Sequence changes in an antibody Fv modelled against the transcriptional regulator MraZ

The target is MraZ from an unclassified Acidobacteriota bacterium, possibly a single domain of it: MSVEFYGTREITVDGAGRVKLPSAFRREFEINGFGSDVVVAYRELNGQGFMMLYPRGVWKRILEHVSEVPDLTALDVEAMRRRLNRWSEIASMDKQGRIMLPKRFTEKAGLAAGSEAALVGSGNRIEVWQLALCDKTVDETALDDEKIAAVLNYK

The starting Fv, numbered sequentially along each chain, is: VH: QVQLQQSGSELVRPGASVKLSCKASGYTFTDVPMHWVKQRPGQGLEWIGTIYPGTRNIYYDEKFKNKATLTVDTSSSTAFMQLSSLTSEDSAVYFCTRSSYTGDRAVPFAYWGQGTLVTVSA VL: QAVVTQESALTTSPGETVTLTCRSSTGAVDDDFQANWVQEKPDHFFTGLIGDTSDLAPGVPARFSGSLIGHKAALTITGAQTEDESVYFCALKYSTRWVFGGGTKLTVL

Structure prediction before any mutation:
């Protein structure tokens, strides 16, 4: 099943440390028959922390496909799986679409209660950024107009 | 018992500033955000802004960005709102209100103070 | 500027079911607006009733419920009581900001 999250929404992390998934993203869960389990994974890009939200079934496929990455040895595959699991946690989306962000990740990503966040659809995942850092990351991406036009004009 | 005790009525002149207070009790002050709301006579409510006392994040409605300043004193569990450059349009009752997140709920405007009347008169 | 619109006044009787609505000038109200309902009793006595469309505030009687009906946020009182005579405000969230409606005066005769 092909899942596709796209678009960006600005939200506030609530007083309990939760983010409410926009209805469009929640519809994608419904369309694909996903349950309420969400894997919250932490990552850094250029020293900036953010979180990635995956439907649990999508995350399971990611873990299953680690052995298919070219040039990984069997020991590398085991190390990669341990690392991916170490920097992820399962959270449950409640009936109002709210997800409790793991405190160890929000501390590292600057997403404590009351923070402005950007929820960015990015293919099979939703990314959670501190709002100001999201704007900065987009502006600092080394892409030119020609490359963007080639993507947008592709048939 | 959650209580929000607001400061007394203010009678002020145009162009002056006033600082309103909201003393919280019956809960941990830094656990939940505090909101400020304006009510003019015969009119609805206007959200002014929100302050998160624990993280000190502050959000304002665009109309109040240059009018209101929200602060807190965590040692006294007190929220403050300063209104500057007062005009007759600032004459209103001002409320502090706090969120509640008990259980799996989110109620931003759960508990309210009694309000503070501000009258701007020449 | 977004405008949040409520009925100016409604009248009901004890024991009846009454529904108050809350509309956005920007379009249909869905779950993303996180609709809130607040009750004002005389002398500026405010109480939060509902958050995030349908979350009942602690201590609020079960006869109050929140929902989405016909592209609007709705507050329903099932079995209205005389003490429910009040002004009811809704608030809708637009990104990180809140906009209140003008309030509905509910009379219980």
């Amino acid at each position: 099943m092909s899942v596709e999250f796209y678009g960006t929404r600005e939200i506030t992390v609530d007083g309990a440390g939760r983010v409410k998934l926009p209805s469009a993203f929640r519809r994608e869960f419904e369309i694909n028959g996903f349950g309420s389990d969400v894997v919250v994974a932490y990552r850094e890009l250029n020293g900036q922390g953010f979180m990635m939200l995956y439907p649990r079934g999508v995350w399971k496929r990611i873990l299953e496909h680690v052995s298919e990455v070219p040039d990984l040895t069997a020991l590398d595959v085991e190390a990669m799986r341990r690392r991916l699991n170490r920097w992820s946690e399962i959270a449950s989306m409640d009936k109002q679409g709210r997800i409790m962000l793991p405190k160890r990740f929000t501390e590292k990503a600057g997403l404590a209660a009351g923070s402005e966040a950007a929820l960015v659809g990015s293919g099979n995942r939703i990314e959670v950024w501190q709002l100001a850092l999201c704007d900065k990351t987009v502006d600092e991406t080394a892409l030119d107009d020609e490359k963007i036009a080639a993507v947008l004009n592709y048939k | 018992q959650v209580q929000l005790q607001q400061s007394g009525s203010e009678l002020v002149r145009p162009g002056a500033s006033v600082k309103l207070s909201c003393k919280a009790s019956g809960y941990t002050f830094t656990d939940v955000p505090m909101h400020w709301v304006k009510q003019r006579p015969g009119q609805g409510l206007e959200w002014i802004g929100t302050i998160y006392p624990g993280t000190r994040n502050i959000y304002y409605d665009e109309k109040f960005k240059n009018k209101a300043t929200l602060t807190v004193d965590t040692s006294s569990s007190t929220a403050f709102m300063q209104l500057s450059s007062l005009t007759s349009e600032d004459s209103a009752v001002y409320f502090c209100t706090r969120s509640s997140y008990t259980g799996d709920r989110a109620v931003p405007f759960a508990y309210w103070g009694q309000g503070t009347l501000v009258t701007v008169s020449a | 500027q977004a405008v949040v619109t409520q009925e100016s006044a409604l009248t009901t009787s004890p024991g009846e079911t009454v529904t108050l609505t809350c509309r956005s000038s920007t379009g249909a109200v869905d779950d993303d607006f996180q609709a809130n309902w607040v009750q004002e009793k005389p002398d500026h006595f405010f109480t939060g009733l509902i958050g995030d469309t349908s979350d009942l505030a602690p201590g609020v009687p079960a006869r109050f419920s929140g929902s989405l009906i016909g592209h609007k946020a709705a507050l329903t009182i099932t079995g209205a009581q005389t003490e429910d005579e009040s002004v009811y405000f809704c608030a809708l969230k637009y990104s990180t900001r809140w906009v209140f409606g003008g309030g509905t005066k509910l009379t219980v005769l």

All structures and binding outcomes here come from computation, and none has been measured.

(1) The sequence containing heavy N57→T, heavy D104→G, light D52→E and light S95→N is predicted to bind far more loosely than the starting design, which remains the running best. The mutant has no reliable pose. In the starting design, heavy N57 hydrogen-bonds to the backbone of target G114, and light D52 forms salt bridges with target K20 and R98. Glutamate keeps the charge but is longer and may fit this basic patch poorly, although no edit can be singled out.

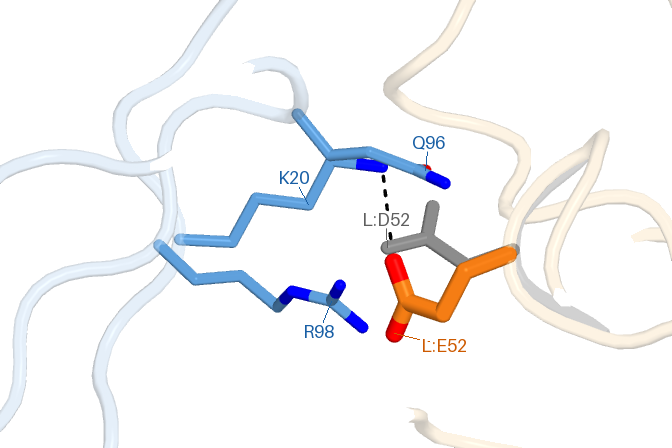
Light D52→E near target K20, Q96 and R98, with the old side chain gray, the new one orange and target residues blue. The close-ups each come from a single predicted structure, whose polar contacts are dashed; a bond that most other predictions lack is treated as absent in the text.

(2) Relative to the running best, the predicted effect of heavy Y52→D, T55→D and Y59→K with light S54→G is to reduce binding greatly. No convincing complex emerges. The original heavy residues lie along the target's A113–E116 stretch, packing against it or hydrogen-bonding to its backbone, while light S54 hydrogen-bonds to target Q96. Placing charges against the small, uncharged target A113 and G114 could be costly, since they would shed water without gaining a partner.

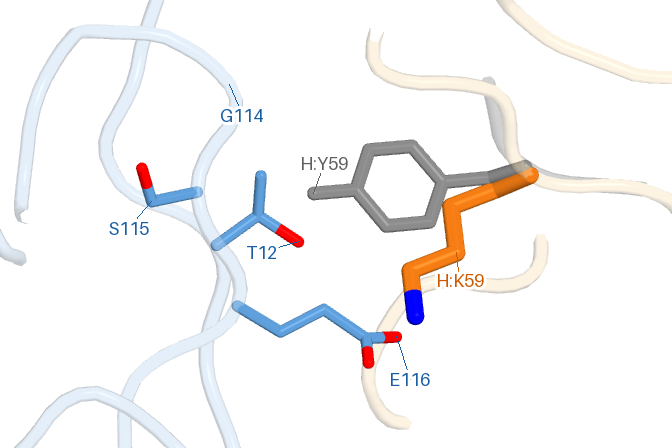
Heavy Y59→K, laid onto the earlier design's pose, near target T12, G114, S115 and E116.

(3) If heavy Y59→T is made, binding is likely to be better, and this mutant becomes the running best. The tyrosine packs against target T12, G114 and E116 and hydrogen-bonds to the backbone of the last two, whereas threonine only grazes them. Its neighbours adjust: heavy Y52 gains packing on target G15, heavy T55 packs on target A113, and heavy N57 trades its bond to target G114 for bonds to S115 and the A113 backbone. The smaller side chain may let CDR-H2 settle more closely.

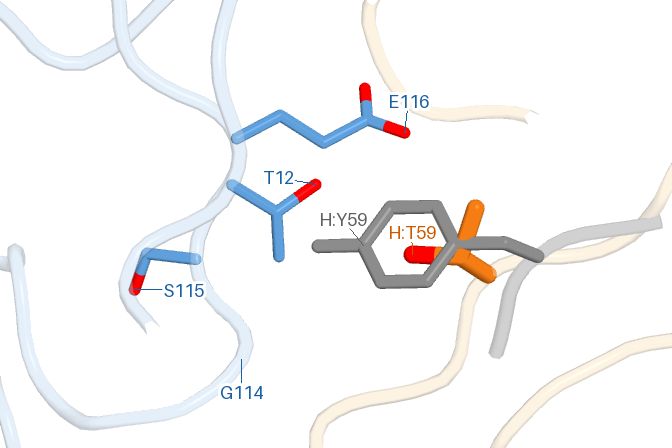
Heavy Y59→T near target T12, G114, S115 and E116.

(4) There is reason to expect that heavy Y52→S and A106→D with light Q34→W and D55→H make binding much weaker. The mutant cannot be placed with confidence, and the edits are dropped. They remove the ring that covers target G15, A113 and G114, add bulk beside target K20, and take away the acid paired with target R98. Any of these could contribute.

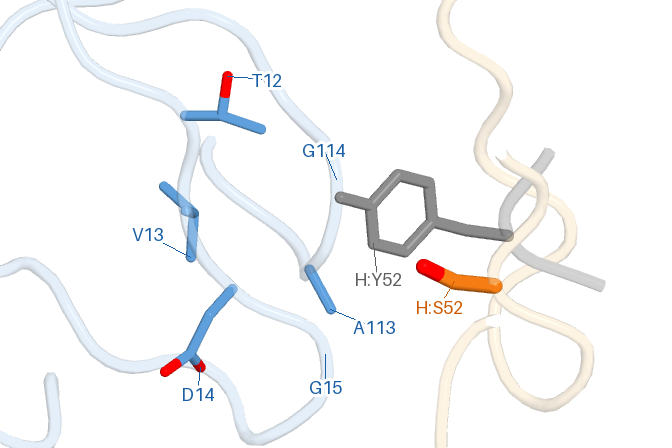
Heavy Y52→S near target T12 to G15, A113 and G114.

(5) The sequence containing heavy Y52→F, N57→G and D104→E with light D52→F is predicted to bind far more loosely and is not kept. Its pose is uncertain. Phenylalanine preserves the ring at heavy 52, but at light 52 it puts a nonpolar group where a carboxylate meets target K20 and R98. Glycine at heavy 57 also lacks the amide that can bond to target S115. The lost charge is a plausible cause, though not an isolated one.

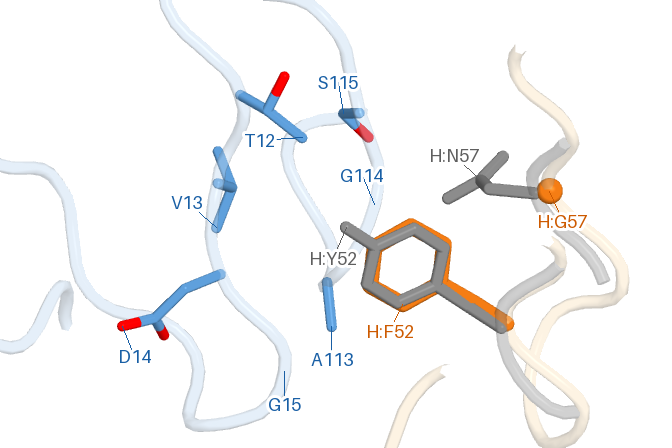
Heavy Y52→F and N57→G, laid onto the earlier design's pose, near target T12 to G15 and A113 to S115.

(6) What heavy D104→S does to predicted binding is essentially nothing, so the running best stands. The aspartate engages target R98 through a backbone hydrogen bond, which serine keeps while adding another to target R18. Despite the nearby arginines, this position seems to contribute through its main chain and not its charge.

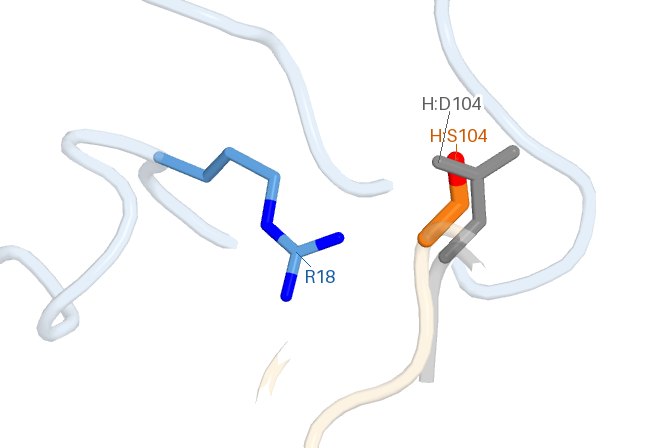
Heavy D104→S near target R18.

(7) If light D55→I is made, binding is likely to be much poorer, and the aspartate is retained. It forms a salt bridge with target R98 and a hydrogen bond with target Q96, while isoleucine makes no lasting contact. CDR-H3 picks up contacts with target R18 and Q96, but heavy Y101 loses its hold on target D14 and G15. This lone edit suggests that the CDR-L2 carboxylate helps position the wider interface.

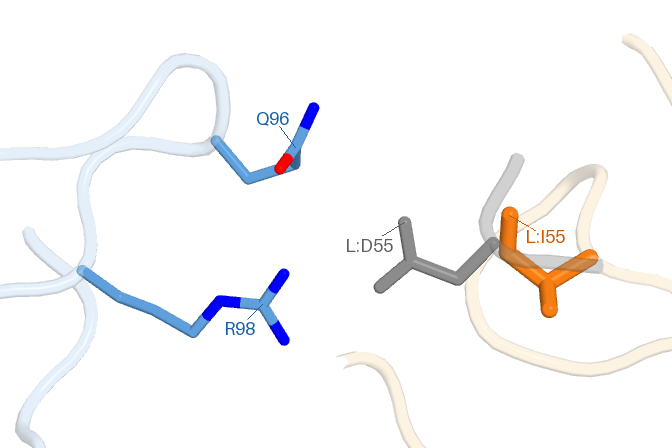
Light D55→I near target Q96 and R98.

(8) There is reason to expect that heavy Y52→S and D104→S with light S95→D and T96→S make binding much weaker, and none is carried forward. Light D95 gains a salt bridge with target R9, and light S96 hydrogen-bonds to target E10 and E116 but loses the threonine's packing. Heavy S52 contacts only target G114, and heavy T55 and N57 let go of target A113. Since heavy D104→S is about neutral alone, suspicion falls on the other edits, particularly the loss of the ring that may brace CDR-H2.

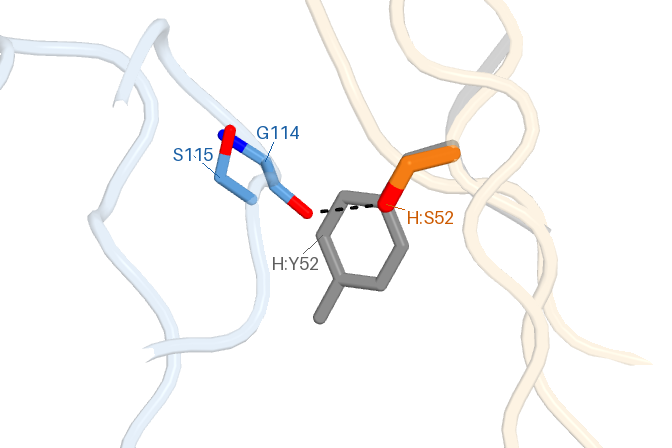
Heavy Y52→S, with the old binder laid onto the new pose, near target G114 and S115.

(9) The sequence containing light D52→K is predicted to bind far more loosely, leaving the running best unchanged. No dependable pose remains. The aspartate pairs with both target K20 and R98, so lysine presumably turns attraction into repulsion. Here a single charge reversal is enough to disrupt the modelled complex.

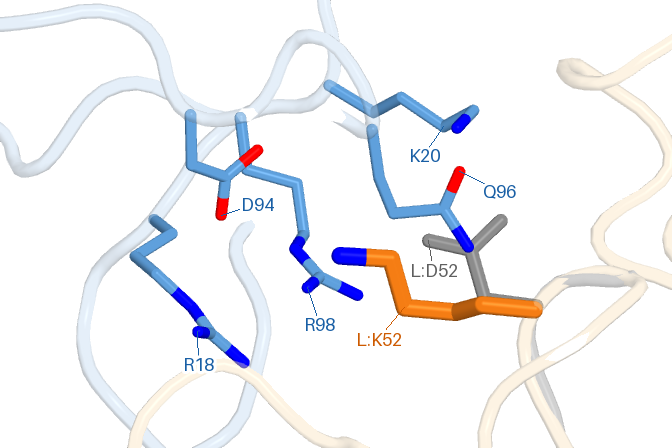
Light D52→K, laid onto the earlier design's pose, near target R18, K20, D94, Q96 and R98.

(10) Relative to the running best, the predicted effect of heavy T55→S, A106→Y and P108→A with light Q34→Y is to reduce binding, so they are set aside. Heavy S55 keeps the bond to the target A113 backbone but, lacking a methyl group, no longer packs there. Heavy Y106 only brushes target R18 and R98, as alanine does, and heavy 108 stays out of contact. Light Y34 still packs on target K20, yet light D31 loses its salt bridge to that lysine and light D52 its packing against it. The larger ring may crowd this site.

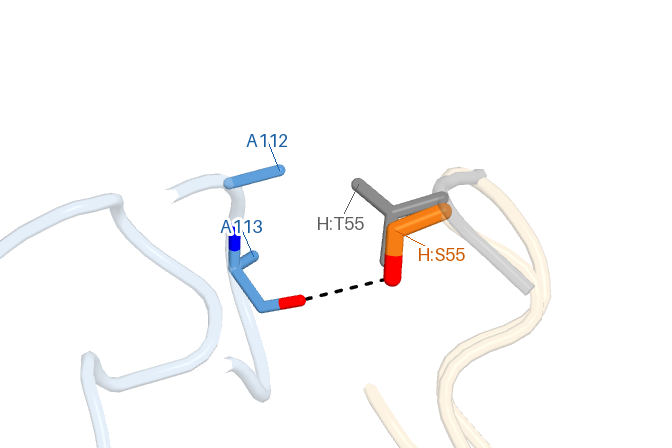
Heavy T55→S near target A112 and A113.

(11) If light S95→A is made, binding is likely to be comparable, and the running best keeps its serine. A hydrogen bond to target E10 gives way to packing against the same residue. The hydroxyl therefore appears dispensable in this part of CDR-L3.

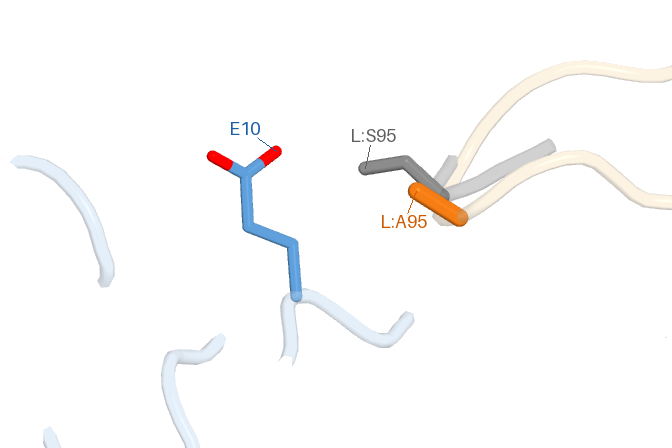
Light S95→A near target E10.

(12) There is reason to expect that heavy V32→Y, R105→T, A106→Y and P108→D make binding stronger, and all four pass into the running best. Heavy Y106 now packs on target D14 and G15 and hydrogen-bonds to the G15 backbone, while heavy Y101 gives up target D14. Heavy T105 keeps the backbone bond to target R18, joined by heavy T102 and G103, and heavy P33 reaches target G15. Light D31 loses its salt bridge to target K20, and neither heavy Y32 nor D108 makes steady contact. Because the same heavy Y106 hardly meets the target in mutant 10, the gain may reflect a reshaping of CDR-H3 by the edits together.

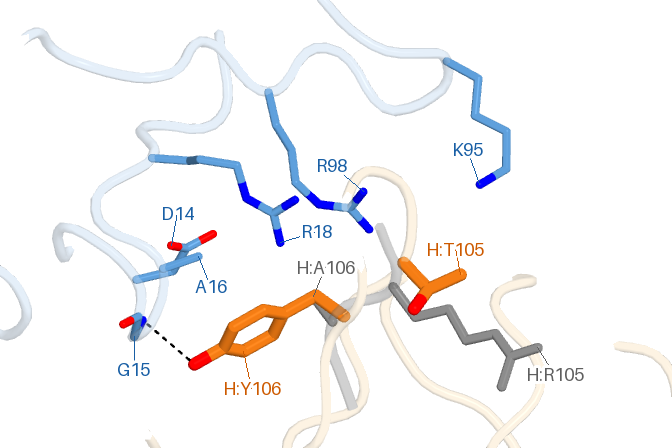
Heavy A106→Y and R105→T near target D14, G15, A16, R18, K95 and R98.

(13) The sequence containing heavy N57→Q, Y101→M and T105→K with light D52→N is predicted to bind far more loosely and is discarded. Light N52 hydrogen-bonds to target K20, but the salt bridges at this position vanish. Heavy Q57 and M101 still pack against the target without their predecessors' hydrogen bonds. Heavy K105 brings a positive charge near target R98, and the backbone bonds from heavy 102, 103 and 105 to target R18 disappear. The damage is probably shared among several sites.

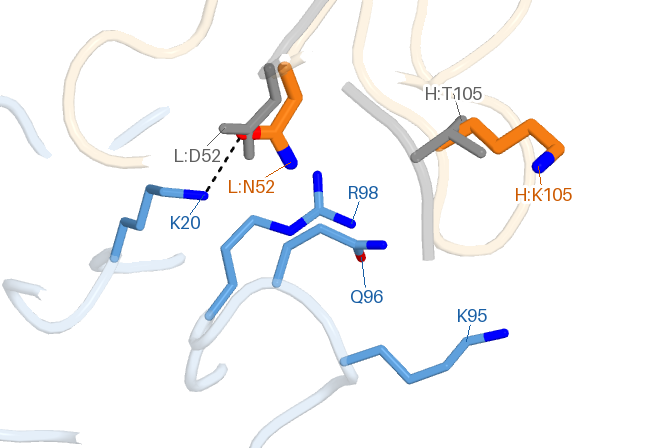
Light D52→N and heavy T105→K near target K20, K95, Q96 and R98.

(14) What heavy Y101→F does to predicted binding is essentially nothing, and the tyrosine stays. Phenylalanine loses the hydrogen bond to the target G15 backbone but still packs on G15 and A16. Covering this small-residue loop apparently matters more than supplying a hydroxyl.

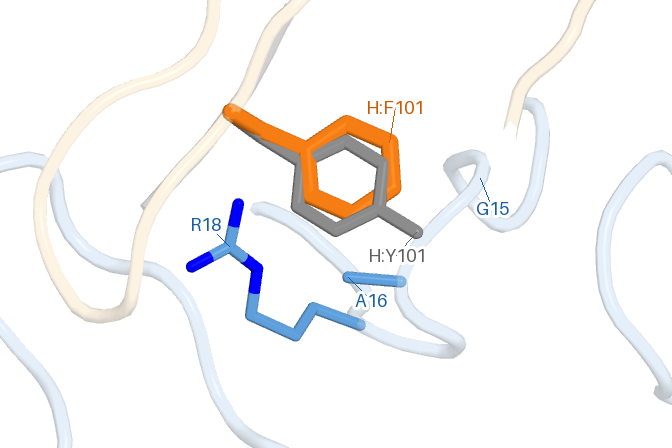
Heavy Y101→F near target G15, A16 and R18.

(15) If heavy T59→Y, S100→Y and T102→S are made with light S54→D, binding is likely to be much poorer, and the running best is unaltered. The mutant lacks a credible pose. Restoring heavy Y59 reverses an earlier gain, but the starting design accommodates that tyrosine. Heavy S100 has no steady target contact, heavy T102 bonds to target R18 through its backbone, and light S54 hydrogen-bonds to target Q96. These contacts do not explain so large a loss.

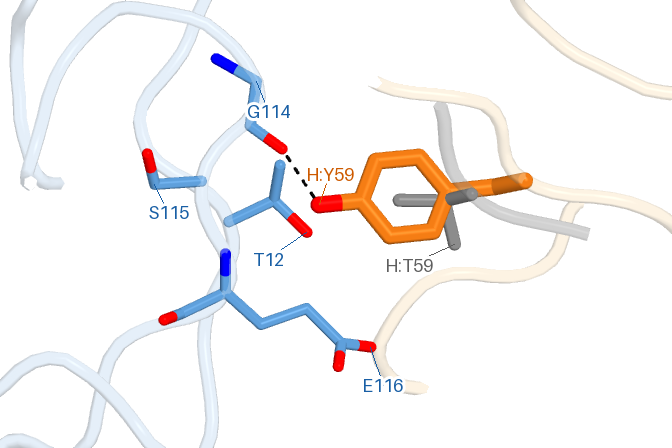
Heavy T59→Y near target T12, G114, S115 and E116.

The best design overall is mutant 12, which carries heavy V32→Y, Y59→T, R105→T, A106→Y and P108→D. It has a confidently modelled interface and is predicted to bind far better than the starting design.

Its sequence is: VH: QVQLQQSGSELVRPGASVKLSCKASGYTFTDYPMHWVKQRPGQGLEWIGTIYPGTRNITYDEKFKNKATLTVDTSSSTAFMQLSSLTSEDSAVYFCTRSSYTGDTYVDFAYWGQGTLVTVSA VL: QAVVTQESALTTSPGETVTLTCRSSTGAVDDDFQANWVQEKPDHFFTGLIGDTSDLAPGVPARFSGSLIGHKAALTITGAQTEDESVYFCALKYSTRWVFGGGTKLTVL

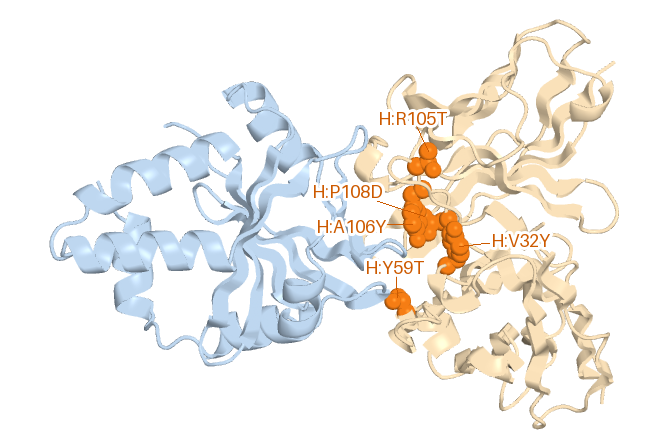
The final complex, with the target pale blue, the binder pale orange and side chains that differ from the start as orange spheres.

Against this target, the predictions most clearly favor aspartates at light 52 and 55, facing the basic patch of target K20, K95 and R98. Light D31 and D32 add salt bridges to target R26, although neither is tested. The target's D14–A16 loop is covered by aromatic rings at heavy 101 and 106, with phenylalanine serving about as well as tyrosine at 101. The CDR-H3 backbone engages target R18 and R98. Along target A112–E116, the favored arrangement is heavy Y52, T55 and N57 for packing and hydrogen bonds, with the compact threonine at heavy 59. Heavy 104 tolerates serine, and light 95 tolerates alanine.

The predictions argue against lysine at light 52 and isoleucine at light 55, each very damaging alone. With less certainty, because the edits come in groups, they also disfavor other replacements of those aspartates, large rings at light 34, and loss of the ring at heavy 52.